Biochemist: Which surface of the target, an ASCH domain-containing protein from the Patescibacteria group, does this nanobody cover?

Structural biologist: The end of a helix, the loop after it, and neighbouring strand and loop residues, including the C-terminus. Every structure and binding effect we discuss is computed, not measured.

Biochemist: The target sequence is: MKTLKFDEKFVGPILAGEKTNTWRLFDEKNLKTGDEIEFINKQTGETFAKAKLTDVFEKPFKDLTPEDFEGHEKFPSEKEMFETYSKYYGKQVSSQTPVKIIHFKLL

The starting nanobody, numbered sequentially rather than by an antibody scheme, is: QVQLQESGGGLVQAGGSLRLSCAASGNIKRIYIMGWYRQAPGKEREFVAAITRDGVTGYADSVKGRFTISRDNAKNTVYLQMNSLKPEDTAVYYCASNQGEYWGQGTQVTVSS

Predicted structure:
């Protein structure tokens, strides 16, 4: 079973139906539309939901549209967004970096 | 089809408690999450709490530590225990299944100062 880990702060918004979109960089899990995924609380290691991926696609950050943010948390600025992901992945992130956009529905 | 029936709303003094119930009937096997949302006059509907089929719970920050969601599987019923109520908790509380595929009619909660 493929899994996705989330910071505990996202558990509530995901269960609420407010967060329905997650972004992943440098993804090697080969996630595809239609996959059934377990969502893991990163802090506890516990499964908190099961989901079906309803749309999975990839584009560079520079090509993001307002629609790509629907159901996703916002950042104070583009600079802070790139810094956040660079710190998280330990790699340089820029407007040219591909981002995998993953829409999901809880099961 | 799923039907949701709320009960337990009413008028209560600030600092008081209420317990809301939501009984589910119909095609309940398709329900994977049940929750409570609320809407105050002039405001958008907001998430309050949810519980999954597996018993995992989630809460809005504004109610964490004061509200507890639970379920009784034998009765297909979800409860919201609301403690330390504040005037700001005044709203119509709606039960929802599957994040809003089905909604109850709502029950009024009024917290007086």
């Amino acid at each position: 079973m493929k899994t996705l880990k989330f910071d505990e702060k996202f558990v509530g918004p995901i269960l609420a139906g407010e967060k329905t979109n997650t972004w992943r960089l440098f993804d090697e899990k080969n996630l595809k539309t239609g996959d059934e995924i377990e969502f893991i609380n990163k802090q506890t290691g516990e499964t908190f939901a099961k989901a079906k991926l309803t749309d999975v696609f990839e584009k560079p950050f520079k090509d993001l549209t307002p629609e790509d943010f629907e159901g996703h948390e916002k950042f104070p600025s583009e600079k802070e967004m790139f810094e956040t992901y660079s710190k998280y992945y330990g790699k340089q992130v820029s407007s040219q970096t591909p981002v995998k956009i993953i829409h999901f529905k809880l099961l | 089809q799923v039907q949701l029936q709320e009960s337990g709303g009413g008028l209560v003094q600030a600092g008081g408690s209420l317990r809301l119930s939501c009984a589910a009937s119909g095609n309940i096997k398709r329900i994977y999450i049940m929750g409570w949302y609320r809407q105050a006059p002039g405001k958008e509907r907001e998430f309050v709490a949810a519980i999954t089929r597996d018993g995992v719970t989630g809460y809005a920050d504004s109610v964490k530590g004061r509200f507890t969601i639970s379920r009784d599987n034998a009765k297909n019923t979800v409860y919201l225990q609301m403690n330390s109520l504040k005037p700001e908790d005044t709203a119509v509380y709606y039960c929802a299944s599957n994040q809003g595929e089905y909604w109850g009619q709502g029950t009024q909660v009024t917290v007086s100062s």

The best design so far is always the parent. Would Y32V, in the binder's CDR1, tighten or loosen its grip?

Structural biologist: Tighten it greatly, the prediction says. The tyrosine lies against the target's L106 and L107 and hydrogen-bonds to the L106 backbone. Valine keeps only the L107 contact, so the contacts don't explain the gain. This mutant becomes the parent.

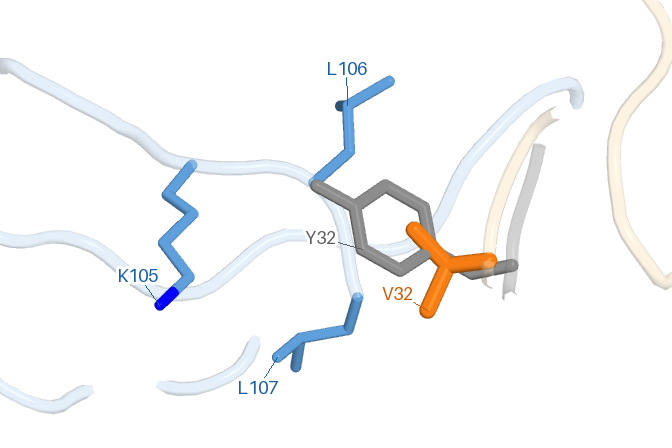
Y32V beside target K105, L106 and L107, with the old side chain gray, the new one orange and target residues blue. These views use one predicted model apiece and draw its polar contacts as dashes; the text follows the consensus of the predictions, so the two can differ.

Biochemist: Do A50L and G58A together, in CDR2, make a better binder?

Structural biologist: No, a much worse one in the model. Both original residues graze the target's L15, and the mutant has no reliable placement. Added bulk may crowd that leucine, but the pair doesn't tell us which edit matters.

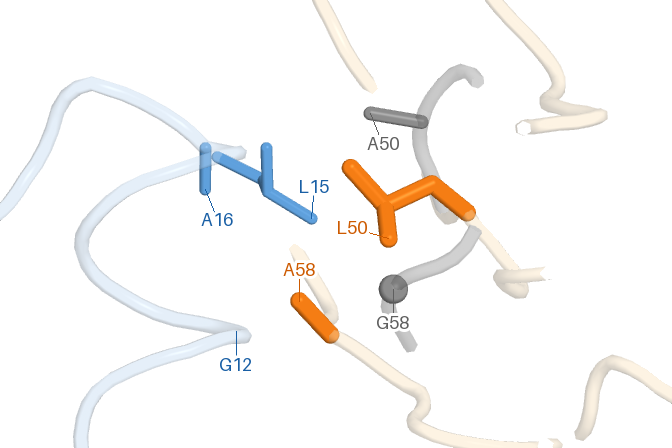
A50L and G58A with target G12, L15 and A16.

Biochemist: How does Q99N, in CDR3, affect binding strength?

Structural biologist: Predicted strength drops sharply. The glutamine hydrogen-bonds to the backbone of target I14 and L15 and rests against A16, G17 and L106. Asparagine gives no dependable complex. It has the same amide on a shorter stalk, so reach probably matters.

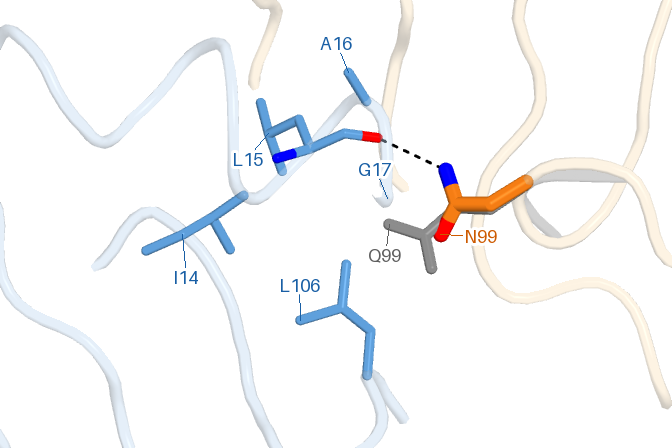
Q99N with target I14 through G17 and L106.

Biochemist: Is binding impaired by Q99S?

Structural biologist: Yes, severely, as modelled, and the binder's position becomes uncertain. Serine can hydrogen-bond, but is presumably too small to span the helix end and L106 as glutamine does.

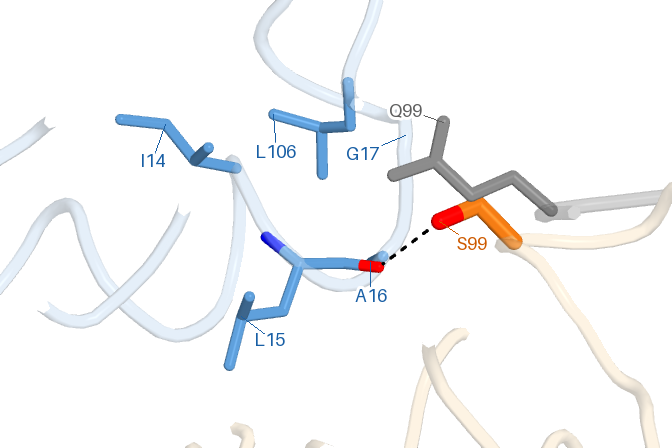
Q99S with target I14 through G17 and L106.

Biochemist: What do I33V, in CDR1, and G58A do to the strength of the complex?

Structural biologist: They're predicted to strengthen it. I33 presses on the target's L15, whereas valine only brushes L15 and L106. Alanine at 58 turns glycine's glancing contact with L15 into real packing, and the binder's T52 now meets that leucine too. The leucine may be better enclosed, though neither edit alone can take the credit. Both carry forward into the new parent.

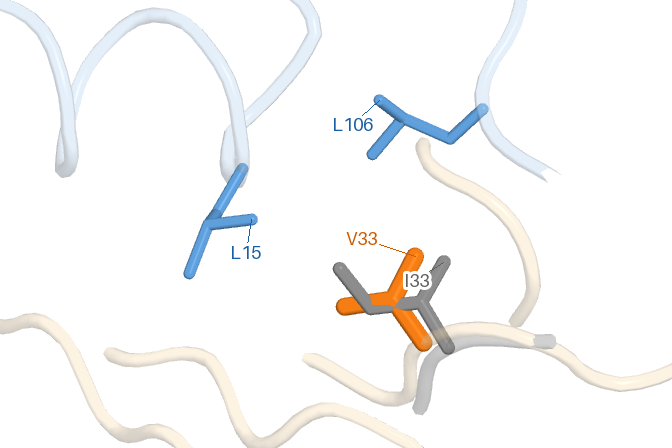
I33V with target L15 and L106.

Biochemist: Would A58N tighten or loosen the grip?

Structural biologist: Loosen it a great deal, by prediction. Alanine's methyl sits against target L15, while asparagine leaves no trustworthy arrangement. A larger, polar group probably suits that greasy spot poorly.

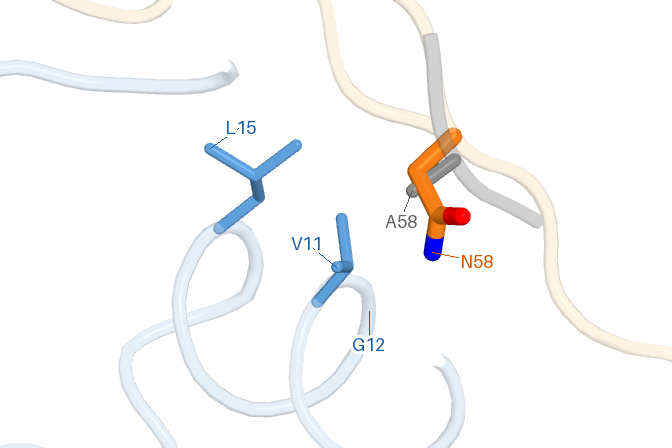
A58N with target V11, G12 and L15.

Biochemist: Does V32Y with Q99S make a better binder?

Structural biologist: No, the computed binding is far worse. In the parent, V32 lies against target L106 and L107 while Q99 holds the helix end. The mutant finds no convincing position. Both edits reverse or remove something that looked favorable earlier, so either could contribute.

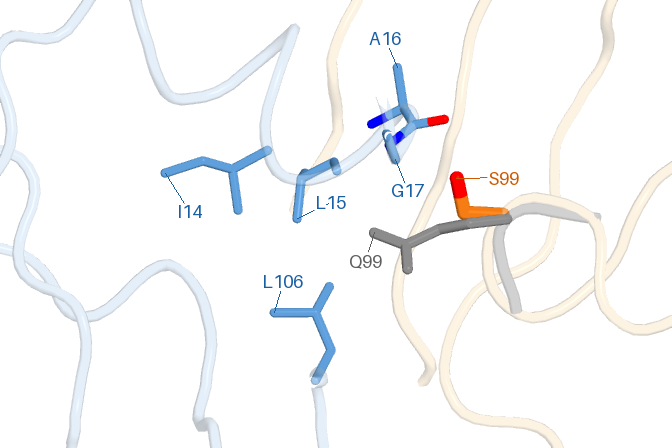
Q99S with target I14 through G17 and L106, the mutant overlaid on the parent's pose.

Biochemist: What is the impact of E101Q, in CDR3, on binding strength?

Structural biologist: Modelled strength decreases. The glutamate forms a salt bridge with the target's K105, and glutamine makes no lasting contact. They're nearly the same size, which points to the charge as what counts.

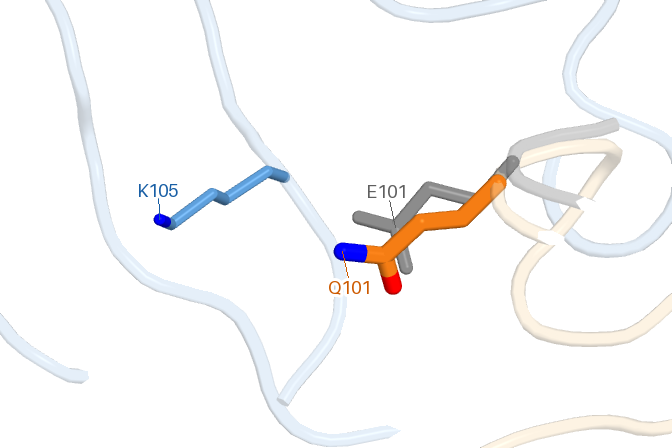
E101Q with target K105.

Biochemist: Is binding impaired by T52S, in CDR2?

Structural biologist: Yes, it's predicted to suffer. Threonine nestles against target L15, while serine only skims L15 and F48. The missing methyl probably supplies that hydrophobic contact.

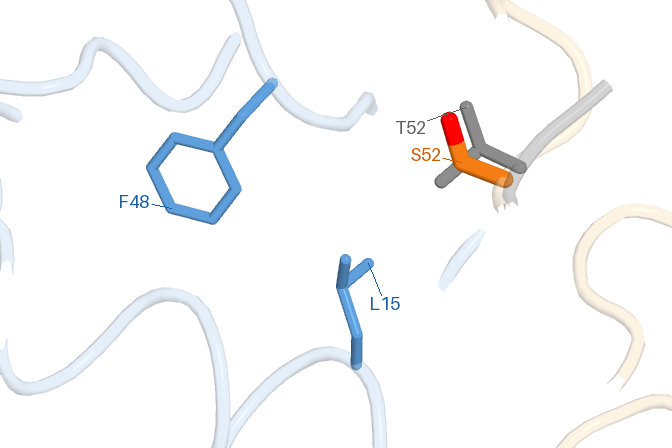
T52S with target L15 and F48.

Biochemist: What does V56E, also in CDR2, do to the complex?

Structural biologist: Weakens it greatly in the prediction. Valine leans on the target's F48, and with glutamate no binding mode is credible. Covering an aromatic ring with a carboxylate would likely cost hydration and return little.

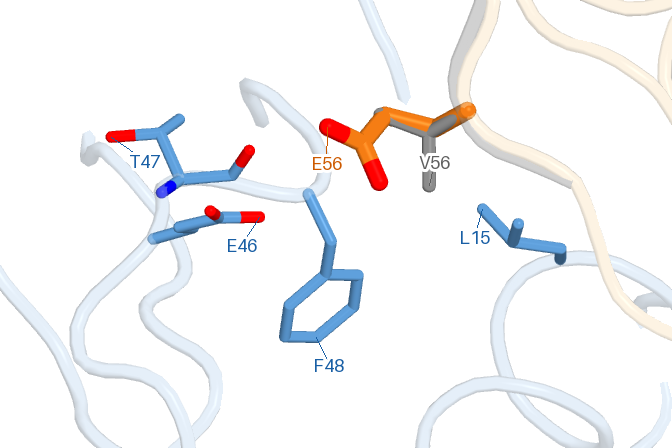
V56E with target L15, E46, T47 and F48, the mutant overlaid on the parent's pose.

Biochemist: Would V32I with V56S tighten or loosen the grip?

Structural biologist: The expected grip is much looser, and the binder docks differently. Residue 32 leaves target L106 and L107 to graze T47, F48, A49 and K50. Residue 56 leaves F48 for faint contact with V11 and N41. Losing valine's nonpolar surface at 56 is a plausible cause, but the larger isoleucine could contribute.

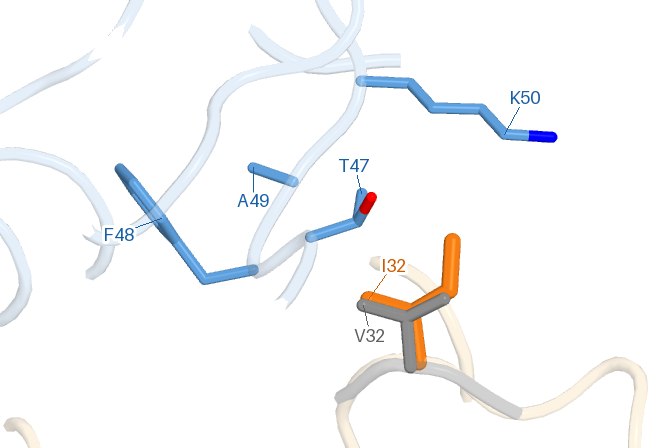
V32I with target T47 through K50, the parent overlaid on the mutant's pose.

Biochemist: Does T52F make a better binder?

Structural biologist: No, a far worse one, computationally. Threonine fits against target L15, but the phenylalanine mutant can't be placed with confidence. The ring is probably too large. Together with serine, it suggests a narrow size preference.

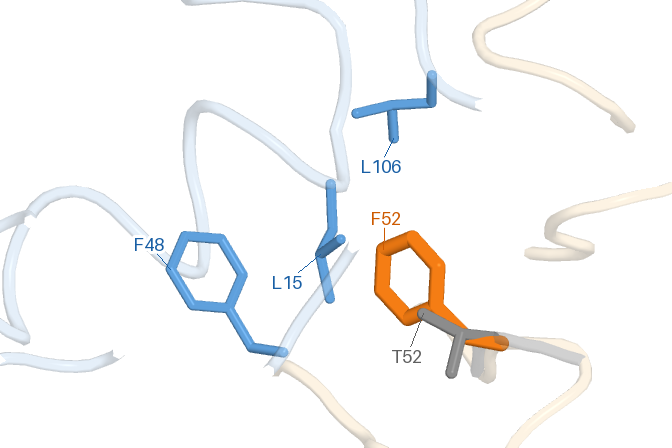
T52F with target L15, F48 and L106, the mutant overlaid on the parent's pose.

Biochemist: How does Q99S alone affect binding strength in the current parent?

Structural biologist: Predicted strength falls steeply. Here serine does hydrogen-bond to the target backbone, at L15 and G17. But glutamine's bond to I14 is gone, as is its packing against A16, G17 and L106. Simply reaching the backbone seems insufficient.

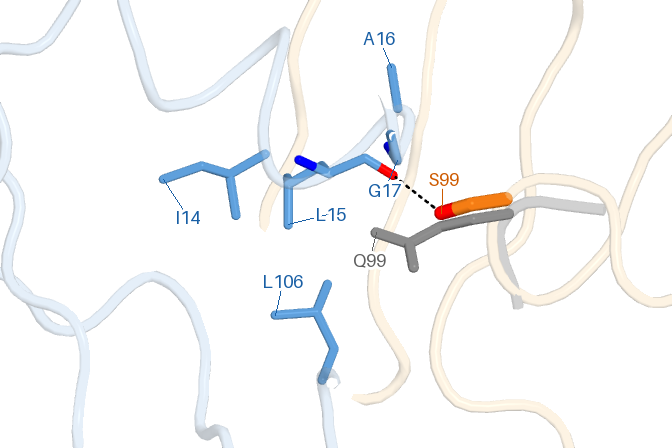
Q99S with target I14 through G17 and L106.

Biochemist: Is binding impaired by V56S with E101D?

Structural biologist: Yes, heavily, in the model. The parent has V56 on target F48 and E101 paired with K105, while the mutant has no well-defined docking. Serine offers little nonpolar surface, and aspartate keeps the charge with less reach. Their effects can't be separated.

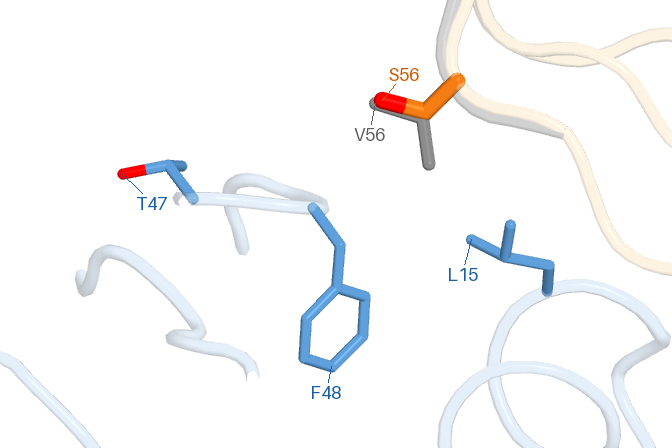
V56S with target L15, T47 and F48, the mutant overlaid on the parent's pose.

Biochemist: What do V32F and Q99S do to the complex?

Structural biologist: They're expected to weaken it greatly, and the binder shifts. Residue 32 moves from target L106 and L107 to T47, and S99 gives up glutamine's backbone bonds, just brushing L15 and L107. The binder's Y37 loses its bond to the A16 backbone, T52 leaves L15, and V56 trades F48 for E8. Its R53 gains a salt bridge with E46 and its A58 meets G12, evidently without compensating. Q99S is costly alone, so phenylalanine's share is unclear.

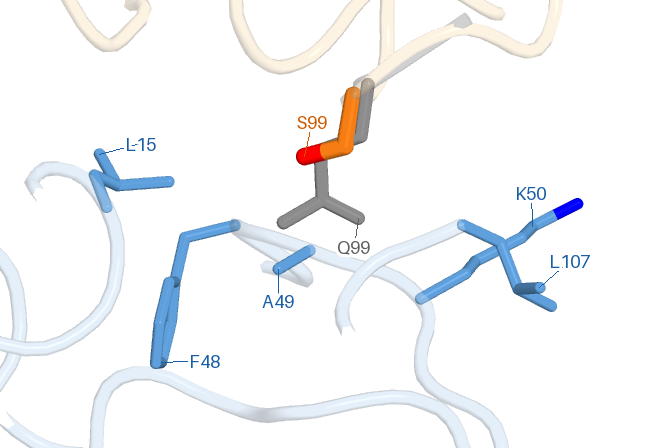
Q99S with target L15, F48, A49, K50 and L107, the parent overlaid on the mutant's pose.

Biochemist: Would V32R with A50Y tighten or loosen the grip?

Structural biologist: Loosen it markedly, the model says, leaving no reliable complex. Arginine replaces the valine on target L106 and L107, and might be repelled by nearby K105. Tyrosine may overfill the space where alanine grazes L15. Either could be responsible.

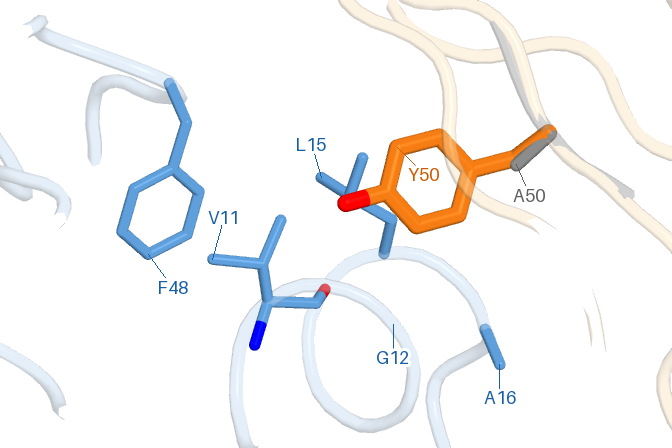
A50Y with target V11, G12, L15, A16 and F48, the mutant overlaid on the parent's pose.

Biochemist: Which design comes out best overall?

Structural biologist: The one carrying Y32V, I33V and G58A. Its predicted binding is far better than the start's, though confidence in the interface is only moderate. Its sequence is: QVQLQESGGGLVQAGGSLRLSCAASGNIKRIVVMGWYRQAPGKEREFVAAITRDGVTAYADSVKGRFTISRDNAKNTVYLQMNSLKPEDTAVYYCASNQGEYWGQGTQVTVSS

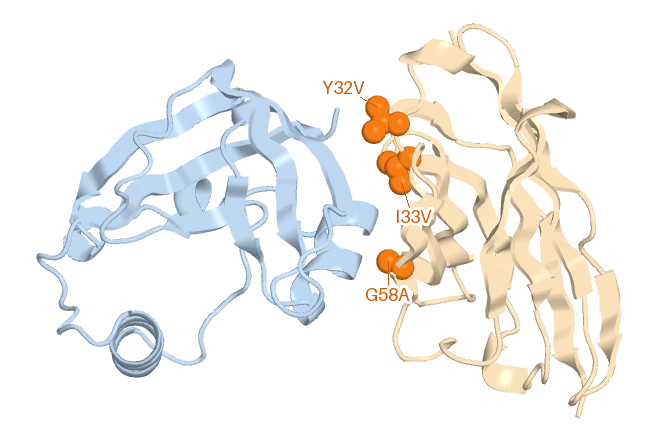
The final complex, with the target pale blue, the binder pale orange and side chains that differ from the start as orange spheres.

Biochemist: So what does this target want from a binder?

Structural biologist: The predictions favor glutamine at binder position 99, long enough to hydrogen-bond to the backbone of target I14 and L15 while touching L106. They favor compact side chains around the target's hydrophobic residues: threonine at 52 and alanine at 58 against L15, with valine at 33 nearby, valine at 56 on F48, and valine at 32 on L106 and L107. Glutamate at 101 pairs with the target's K105, though the binder's R30 leaves a like charge near that lysine. Framework Y37 and F47 hold target A16, but no mutant tests them.

The predictions argue against shortening 99, neutralizing 101, shrinking or greatly enlarging 52, and putting polar groups at 56 or 58. Bulk at 50 also looks unfavorable, although it only appears alongside other edits.